Stepwise mutation of a nanobody against a tetratricopeptide repeat protein

The target was a tetratricopeptide repeat protein from Nonomuraea wenchangensis.

Target sequence, possibly a single domain: MRAYREALRRCPDDRAALSLLGLQLIETGRAAEAVSLLVKVAGGRSRDADLLLVLGTAQLATEPERGRRTLARFLAVAPAGHPAVPRIRDLLLHPVPRYRLNVGT

Starting nanobody, numbered sequentially: QVQLQESGGGLVQAGGSLRLSCAGSGRISDSYIMAWFRQAPGKEREFVSSIFVGSGSTVYRDSVKGRFTIARDNAANAVYLQMNSLKPEDTAVYYCAAIYFLSRDNYWGQGTQVTVSS

The predicted pose of the binder on its target:
Amino acid sequence: MRAYREALRRCPDDRAALSLLGLQLIETGRAAEAVSLLVKVAGGRSRDADLLLVLGTAQLATEPERGRRTLARFLAVAPAGHPAVPRIRDLLLHPVPRYRLNVGT
Amino acid sequence: QVQLQESGGGLVQAGGSLRLSCAGSGRISDSYIMAWFRQAPGKEREFVSSIFVGSGSTVYRDSVKGRFTIARDNAANAVYLQMNSLKPEDTAVYYCAAIYFLSRDNYWGQGTQVTVSS
């Protein structure tokens, strides 16, 4: 937990470090904390694909319809060949129960 | 499916440099993150550096920032860790990892020993 916070101490605006920390929070079952961390930086106008990806994934666990909207924004800005695009497209094509995600289990 | 092999480790004097390589048998360009970890004897494995495959963005452990550089070479299907200004506390086995998005399957190499003598 604290290991990734040391990476962020000197550069709180480091978007790559925030995305990595958010992903680790999701993988350890702390999706709500990942949302709190990332929404401050990836607000409604963000075009950073990795921030949107991690934020949207965390939101799927907490607020599914908002998460789907965030992931649609990810697909709109993701560079060609981004490795997560196929999985996110597939995820958005299928209904996702509000309380169940196949994310970081 | 992905097999990773590290190389480039060895013995070096403090202040010296080494370049580690991590080659993949499968397409590492499909991974979300390529990363380096290290483990010293009697210690837990710790994060060193990562690169987001899609964006090219990098993250470094604080203690190596400014000394280590991670880079990816898609044509060679490889990732590298350039280590400069090496210190004895950098002595460890270094592991390469491929991390896939929303997957439990993380792939690790067997490790390469780096020893920094004072």
């Amino acid at each position: 937990m604290r290991a990734y916070r040391e990476a962020l101490r000197r550069c709180p605006d480091d978007r790559a470090a925030l995305s990595l920390l958010g992903l680790q929070l999701i993988e350890t079952g702390r999706a709500a904390e990942a949302v709190s961390l990332l929404v401050k930086v990836a607000g409604g106008r963000s075009r950073d694909a990795d921030l949107l990806l991690v934020l949207g994934t965390a939101q799927l666990a907490t607020e599914p319809e908002r998460g789907r909207r965030t992931l649609a924004r990810f697909l709109a800005v993701a560079p060609a060949g981004h490795p997560a695009v196929p999985r996110i497209r597939d995820l958005l094509l299928h209904p996702v129960p509000r309380y169940r995600l196949n994310v970081g289990t | 499916q992905v097999q990773l092999q590290e190389s480039g480790g060895g013995l070096v004097q403090a202040g010296g440099s080494l370049r580690l390589s991590c080659a993949g048998s499968g397409r590492i360009s499909d991974s979300y993150i390529m990363a380096w970890f290290r483990q010293a004897p009697g210690k837990e494995r710790e994060f060193v550096s990562s690169i987001f495959v899609g964006s090219g963005s990098t993250v470094y452990r604080d203690s190596v920032k400014g000394r280590f550089t991670i880079a990816r070479d898609n044509a060679a299907n490889a990732v590298y860790l350039q280590m400069n200004s090496l210190k004895p506390e950098d002595t460890a086995v270094y592991y390469c990892a491929a991390i896939y998005f929303l997957s439990r399957d993380n792939y690790w190499g067997q490790g390469t020993q780096v020893t920094v003598s004072s």

All structures and binding effects described here were inferred by computation, not observed.

Step 1 introduced L102V+S103D into the binder's CDR3, where L102 lay against target R87 and V103, and S103 had no steady partner. Predicted engagement of the target waned sharply. No reliable pose emerged, so the shorter side chain and the added charge both remained possible causes.

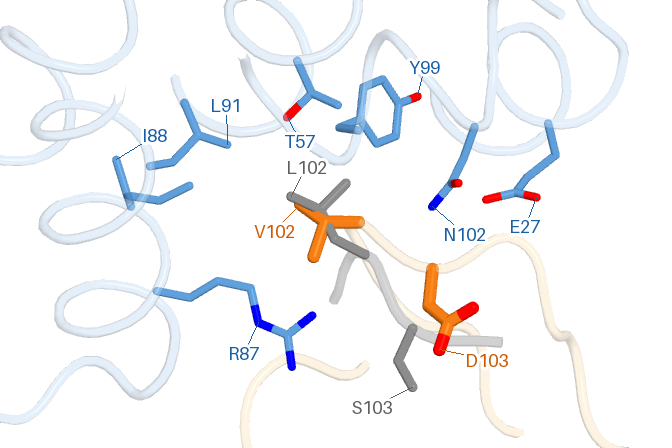
L102V+S103D near target R87, I88 and N102, with old side chains in gray, new ones in orange and target residues in blue. Only one of the repeated predictions is pictured each time, with dashes for its possible hydrogen bonds; the discussion ignores those that don't recur across predictions.

Step 2 tested S55N+F101Y. In CDR2, S55 hydrogen-bonded to target D50, while F101 in CDR3 contacted target L23, L53, T57 and A84. The variant was annotated as strongly lowering predicted affinity. It could not be placed with confidence, leaving no contacts to explain the loss.

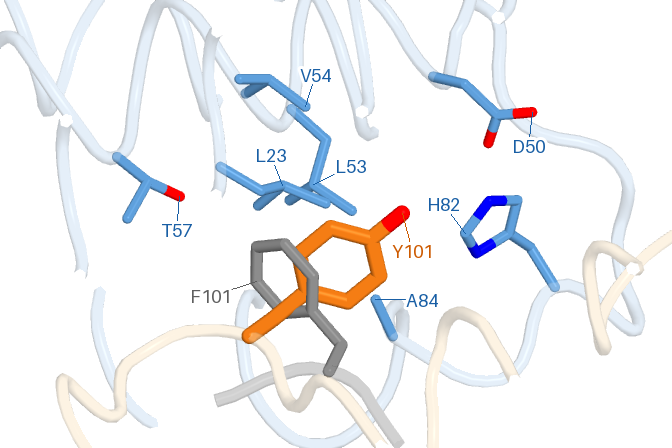
F101Y among target L23, L53, T57 and A84.

Step 3, T58G+L102G, removed a CDR2 side chain that grazed target A16 and the leucine beside target R87 and V103. The binder's modelled hold was much weaker. The pose was again uncertain, although glycines could plausibly cost packing and loosen both loops. The starting design remained the baseline.

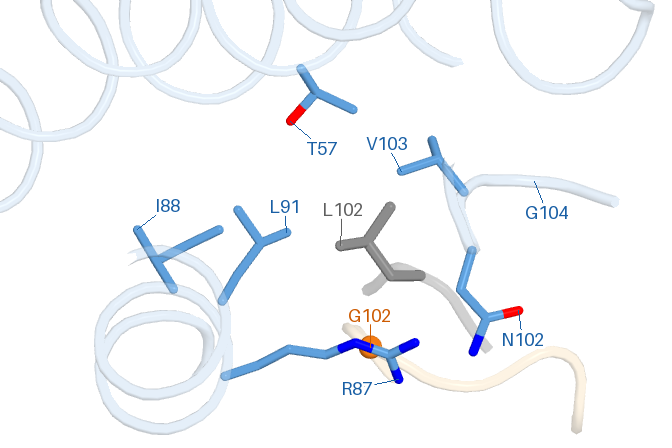
L102G laid onto the earlier pose, near target R87 and V103.

Step 4 made S50A+G54A in CDR2, where S50 brushed target L20 and G54 skirted target P79, H82 and P83. In the predictions, this mutant looked like a large improvement, and it became the baseline. A50 stayed marginal, but A54 now rested on target H82. Its methyl group may have filled a small gap or steadied the loop, though neither mutation was tested alone.

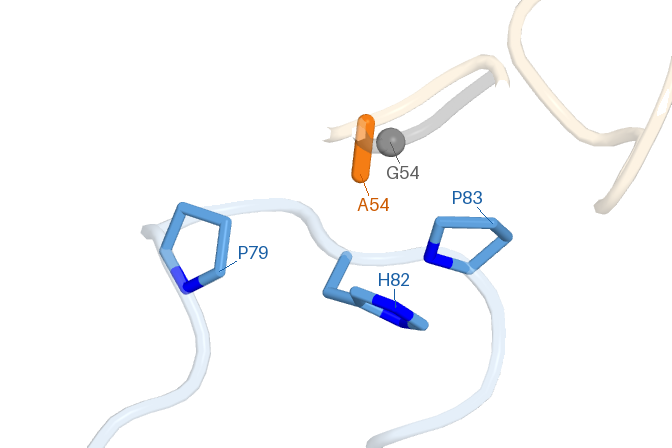
G54A beside target P79, H82 and P83.

Step 5 combined D30L+F52I. D30 in CDR1 just reached target P83, whereas F52 in CDR2 covered target A16, S19, L20 and D50. Computed ranking placed the pair far below the baseline. L30 remained peripheral, and I52 kept only target A16 and L20 in a shifted pose. The branched side chain probably could not replace the broad ring, and a new salt bridge from binder D62 to target R10 did not compensate.

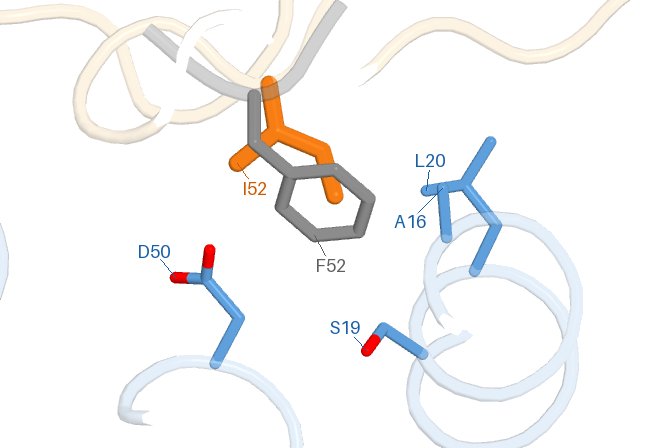
F52I with target A16, S19, L20 and D50.

Step 6, D30S+Y100H, changed the aspartate near target P83 and a CDR3 tyrosine with no lasting target contact. Modelled engagement declined. S30 still grazed target P83 and H100 found no partner, so the contacts did not explain the result.

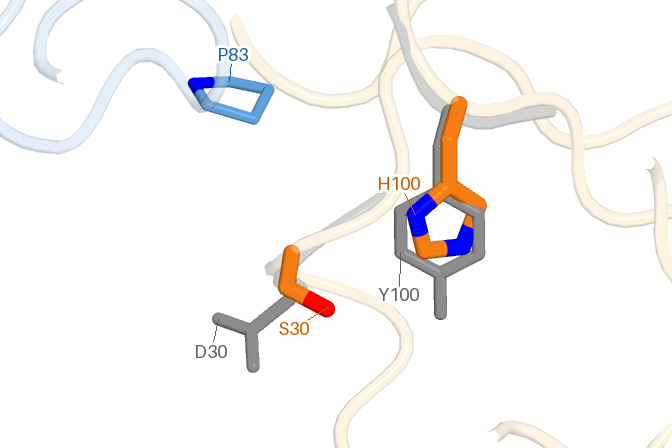
D30S+Y100H with target P83.

Step 7 tested Y32F+A54G. Y32 in CDR1 contacted target L23, D50, L53 and H82 and hydrogen-bonded to that aspartate, while A54 also met target H82. The variant was classed as affinity-lowering by prediction. F32 kept the packing without the hydrogen bond, G54 lost its contact, and binder E44 gained a salt bridge to target R2. Either loss could have mattered, with that of the methyl group consistent with step 4.

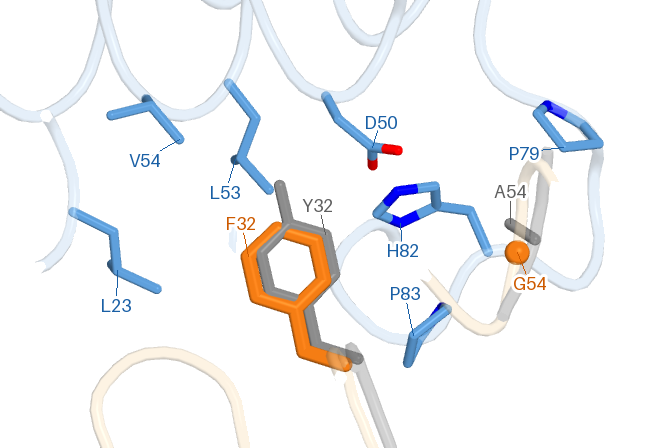
Y32F+A54G near target L23, D50, L53 and H82.

Step 8 introduced V59A+I99L. V59 in CDR2 sat against target L8, A16, A17 and L20, and I99 in CDR3 lightly touched target Y4. The binder's predicted grip was far weaker. A59 reached only the two target alanines, L99 met target M1, and binder Y32 stopped packing against target D50. Poorer coverage of the nonpolar patch probably contributed.

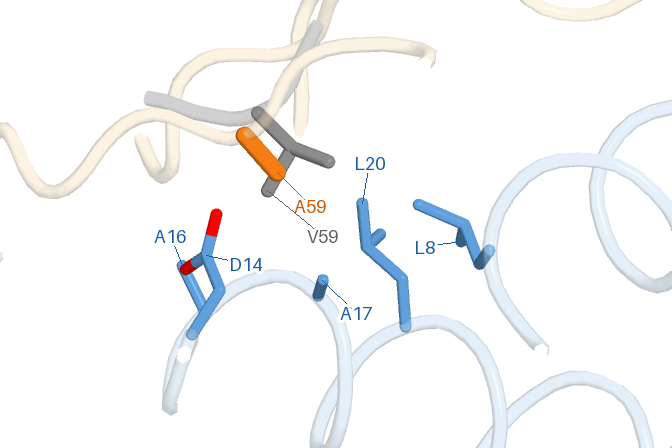
V59A facing target L8, A16, A17 and L20.

Step 9, Y32F+S55T, altered two residues that each hydrogen-bonded to target D50. The mutant appeared to be an advance in computed binding and was adopted as the baseline. F32 retained the ring contacts, while T55 kept its hydrogen bond and added packing against target D50 and P79. Binder R61 also formed a salt bridge with target E6. Threonine's extra methyl group offered a plausible explanation, but its effect was not isolated.

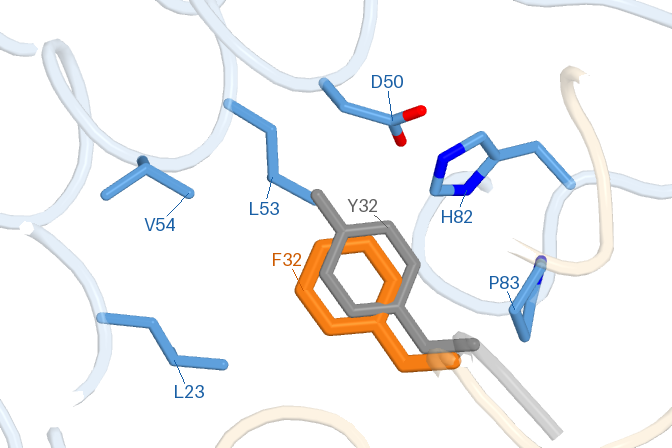
Y32F among target L23, D50, L53 and H82.

Step 10 made T55S+V59E, changing the threonine against target D50 and P79 and the valine against target A16, A17 and L20. The calculation put the variant far beneath the baseline. S55 kept only its hydrogen bond. In a shifted pose, E59 formed a salt bridge with target R15 but approached the like-charged target D14, while binder F47 and F52 lost target Y4 and L20, respectively. A charge seemed ill suited to this largely nonpolar site.

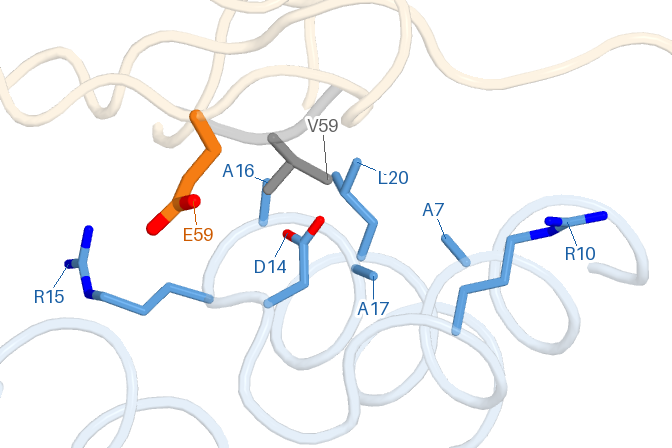
V59E near target D14, R15, A16 and L20.

Step 11 tested Y100I+F101Y. Y100 had no steady contact, and F101 lay against target L53, T57 and A84. Predicted engagement intensified, and both mutations were carried forward. I100 remained unengaged, whereas Y101 hydrogen-bonded to target T57 and packed against target L53, A84, R87 and I88. The hydroxyl probably suited this partly polar pocket, although I100 could have acted indirectly. The loss in step 2 may therefore have reflected S55N or the earlier background.

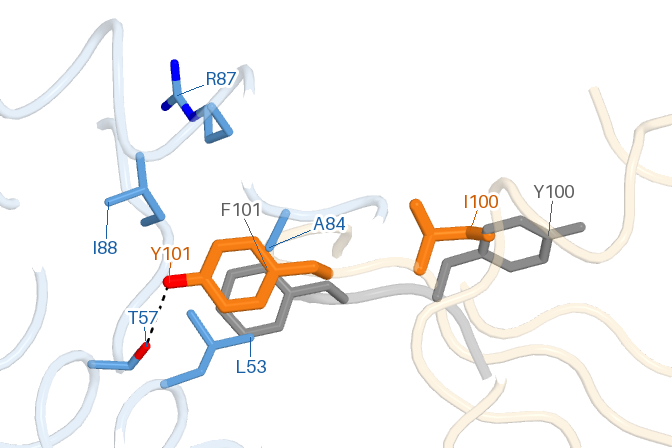
Y100I+F101Y with target L53, T57, R87 and I88.

Step 12 introduced D30I+F32Y in CDR1. D30 bordered target P83, and F32 contacted target L23, D50, L53, V54 and H82. The variant was annotated as greatly reducing expected affinity. I30 gained nothing, and Y32 lost target D50 and V54 without recovering its earlier hydrogen bond. An unsatisfied hydroxyl, removal of the aspartate, or both could have been responsible.

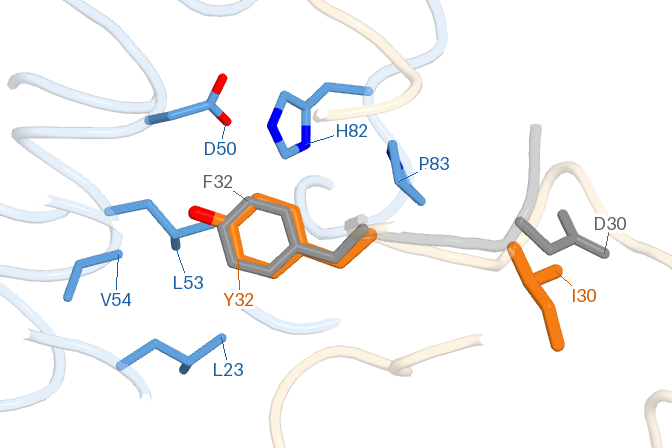
D30I+F32Y near target D50, V54, H82 and P83.

Step 13, D30E+Y101L, lengthened the acid beside target P83 and replaced the tyrosine bonded to target T57. The binder's computed hold was much looser. E30 remained marginal, and L101 touched only target L53. Binder L102 gained packing against target T57 and a backbone hydrogen bond with target R87, apparently too little to offset the missing ring and hydroxyl.

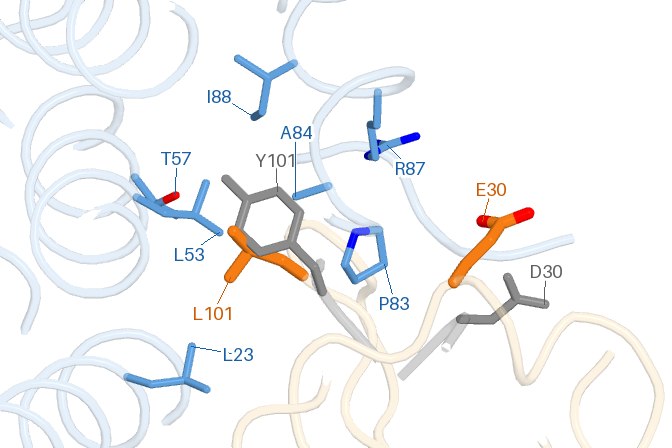
D30E+Y101L with target L53, T57, P83 and R87.

Step 14 combined S29I+V59D. S29 in CDR1 skimmed target G81 and P83, while V59 covered target A16, A17 and L20. As modelled, the mutant looked like a major setback. I29 only grazed target P83. D59 paired with target R15 and hydrogen-bonded to the backbone of target A16, but lay near the acidic target D14. The pose shifted, taking binder F47 off target Y4 and both F47 and F52 off target L20. As in step 10, new polar contacts seemed a poor exchange for aromatic packing.

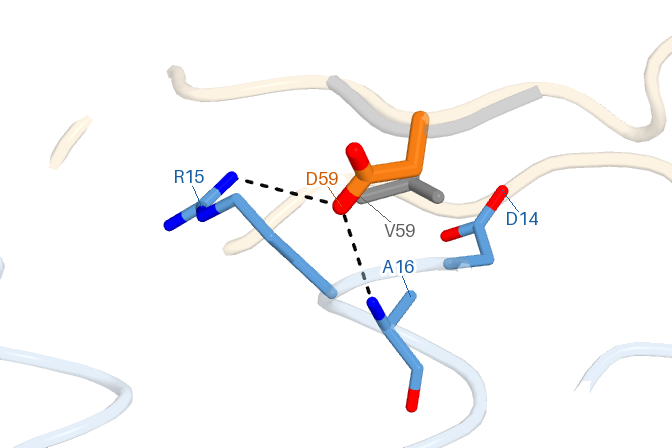
V59D near target D14, R15 and A16, with the old binder laid onto the new pose.

Step 15 tested A54L+R104H, where A54 met target H82 and R104 in CDR3 met target N102. Predicted binding fell below the baseline. L54 spread across target G81, H82 and P83, and H104 kept the same partner. The contacts gave no clear cause, though crowding or loss of the positive charge was possible.

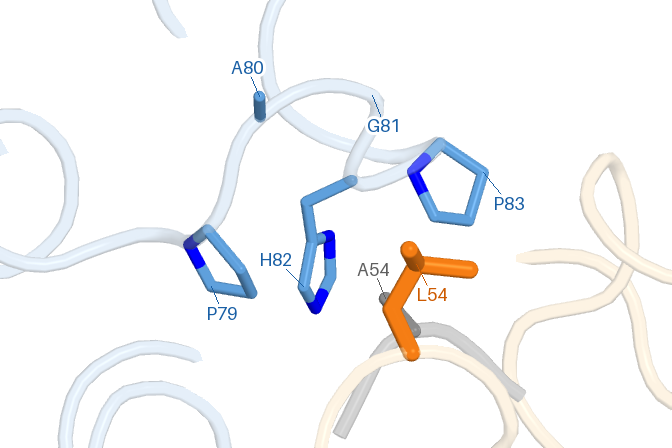
A54L beside target G81, H82 and P83.

Step 16, S29G+S57L, replaced a serine at the edge of target G81 and P83 and another, in CDR2, just touching target A16. Computed engagement weakened. G29 kept the same faint contacts, and L57 merely brushed target A16, D48 and D50, leaving the decline unexplained.

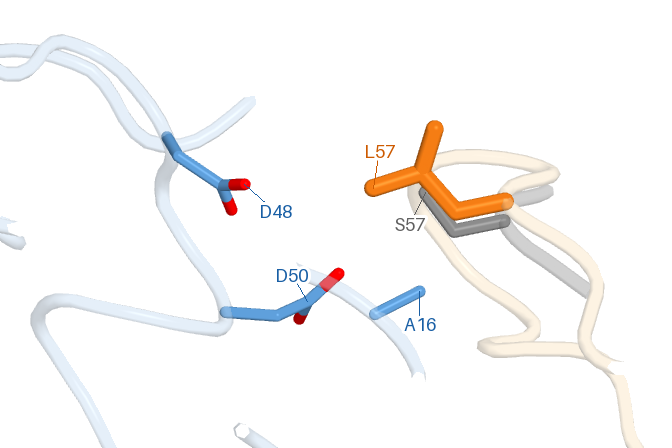
S57L near target A16, D48 and D50.

The best design overall was that of step 11, carrying Y32F+S50A+G54A+S55T+Y100I+F101Y. It ranked far above the start, with a confidently predicted interface.

Final sequence: QVQLQESGGGLVQAGGSLRLSCAGSGRISDSFIMAWFRQAPGKEREFVSAIFVATGSTVYRDSVKGRFTIARDNAANAVYLQMNSLKPEDTAVYYCAAIIYLSRDNYWGQGTQVTVSS

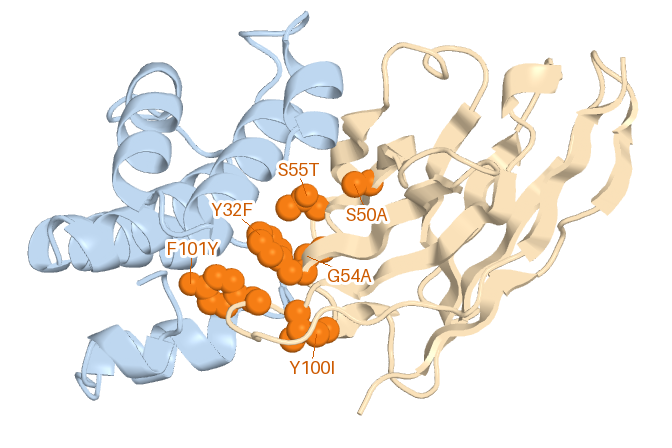
The final complex, with the target in pale blue, the binder in pale orange and side chains differing from the start as orange spheres.

The predictions favored an interface built on aromatic side chains. These were phenylalanine at binder position 32 against target L23, L53, V54 and H82, phenylalanine at 52 across target A16, S19, L20 and D50, and tyrosine at 101 bonded to target T57. Around them, the preferred residues were a small alanine at 54 against target H82, threonine at 55 bonded to target D50, nonpolar valine at 59 against target A16, A17 and L20, and leucine at 102 beside target R87. The binder framework also took part, with F37 and F47 on target Y4, and E44 and D62 forming salt bridges to target R2 and R10, respectively.

The predictions disfavored variants that removed the ring at binder position 52 or 101, shortened 59 or 102, placed an acid at 59, or put glycine or leucine in place of A54. Every variant replacing binder D30 also lost ground, despite that residue's slight contact. Because all mutations came in pairs, these preferences remained inferences at the level of single positions.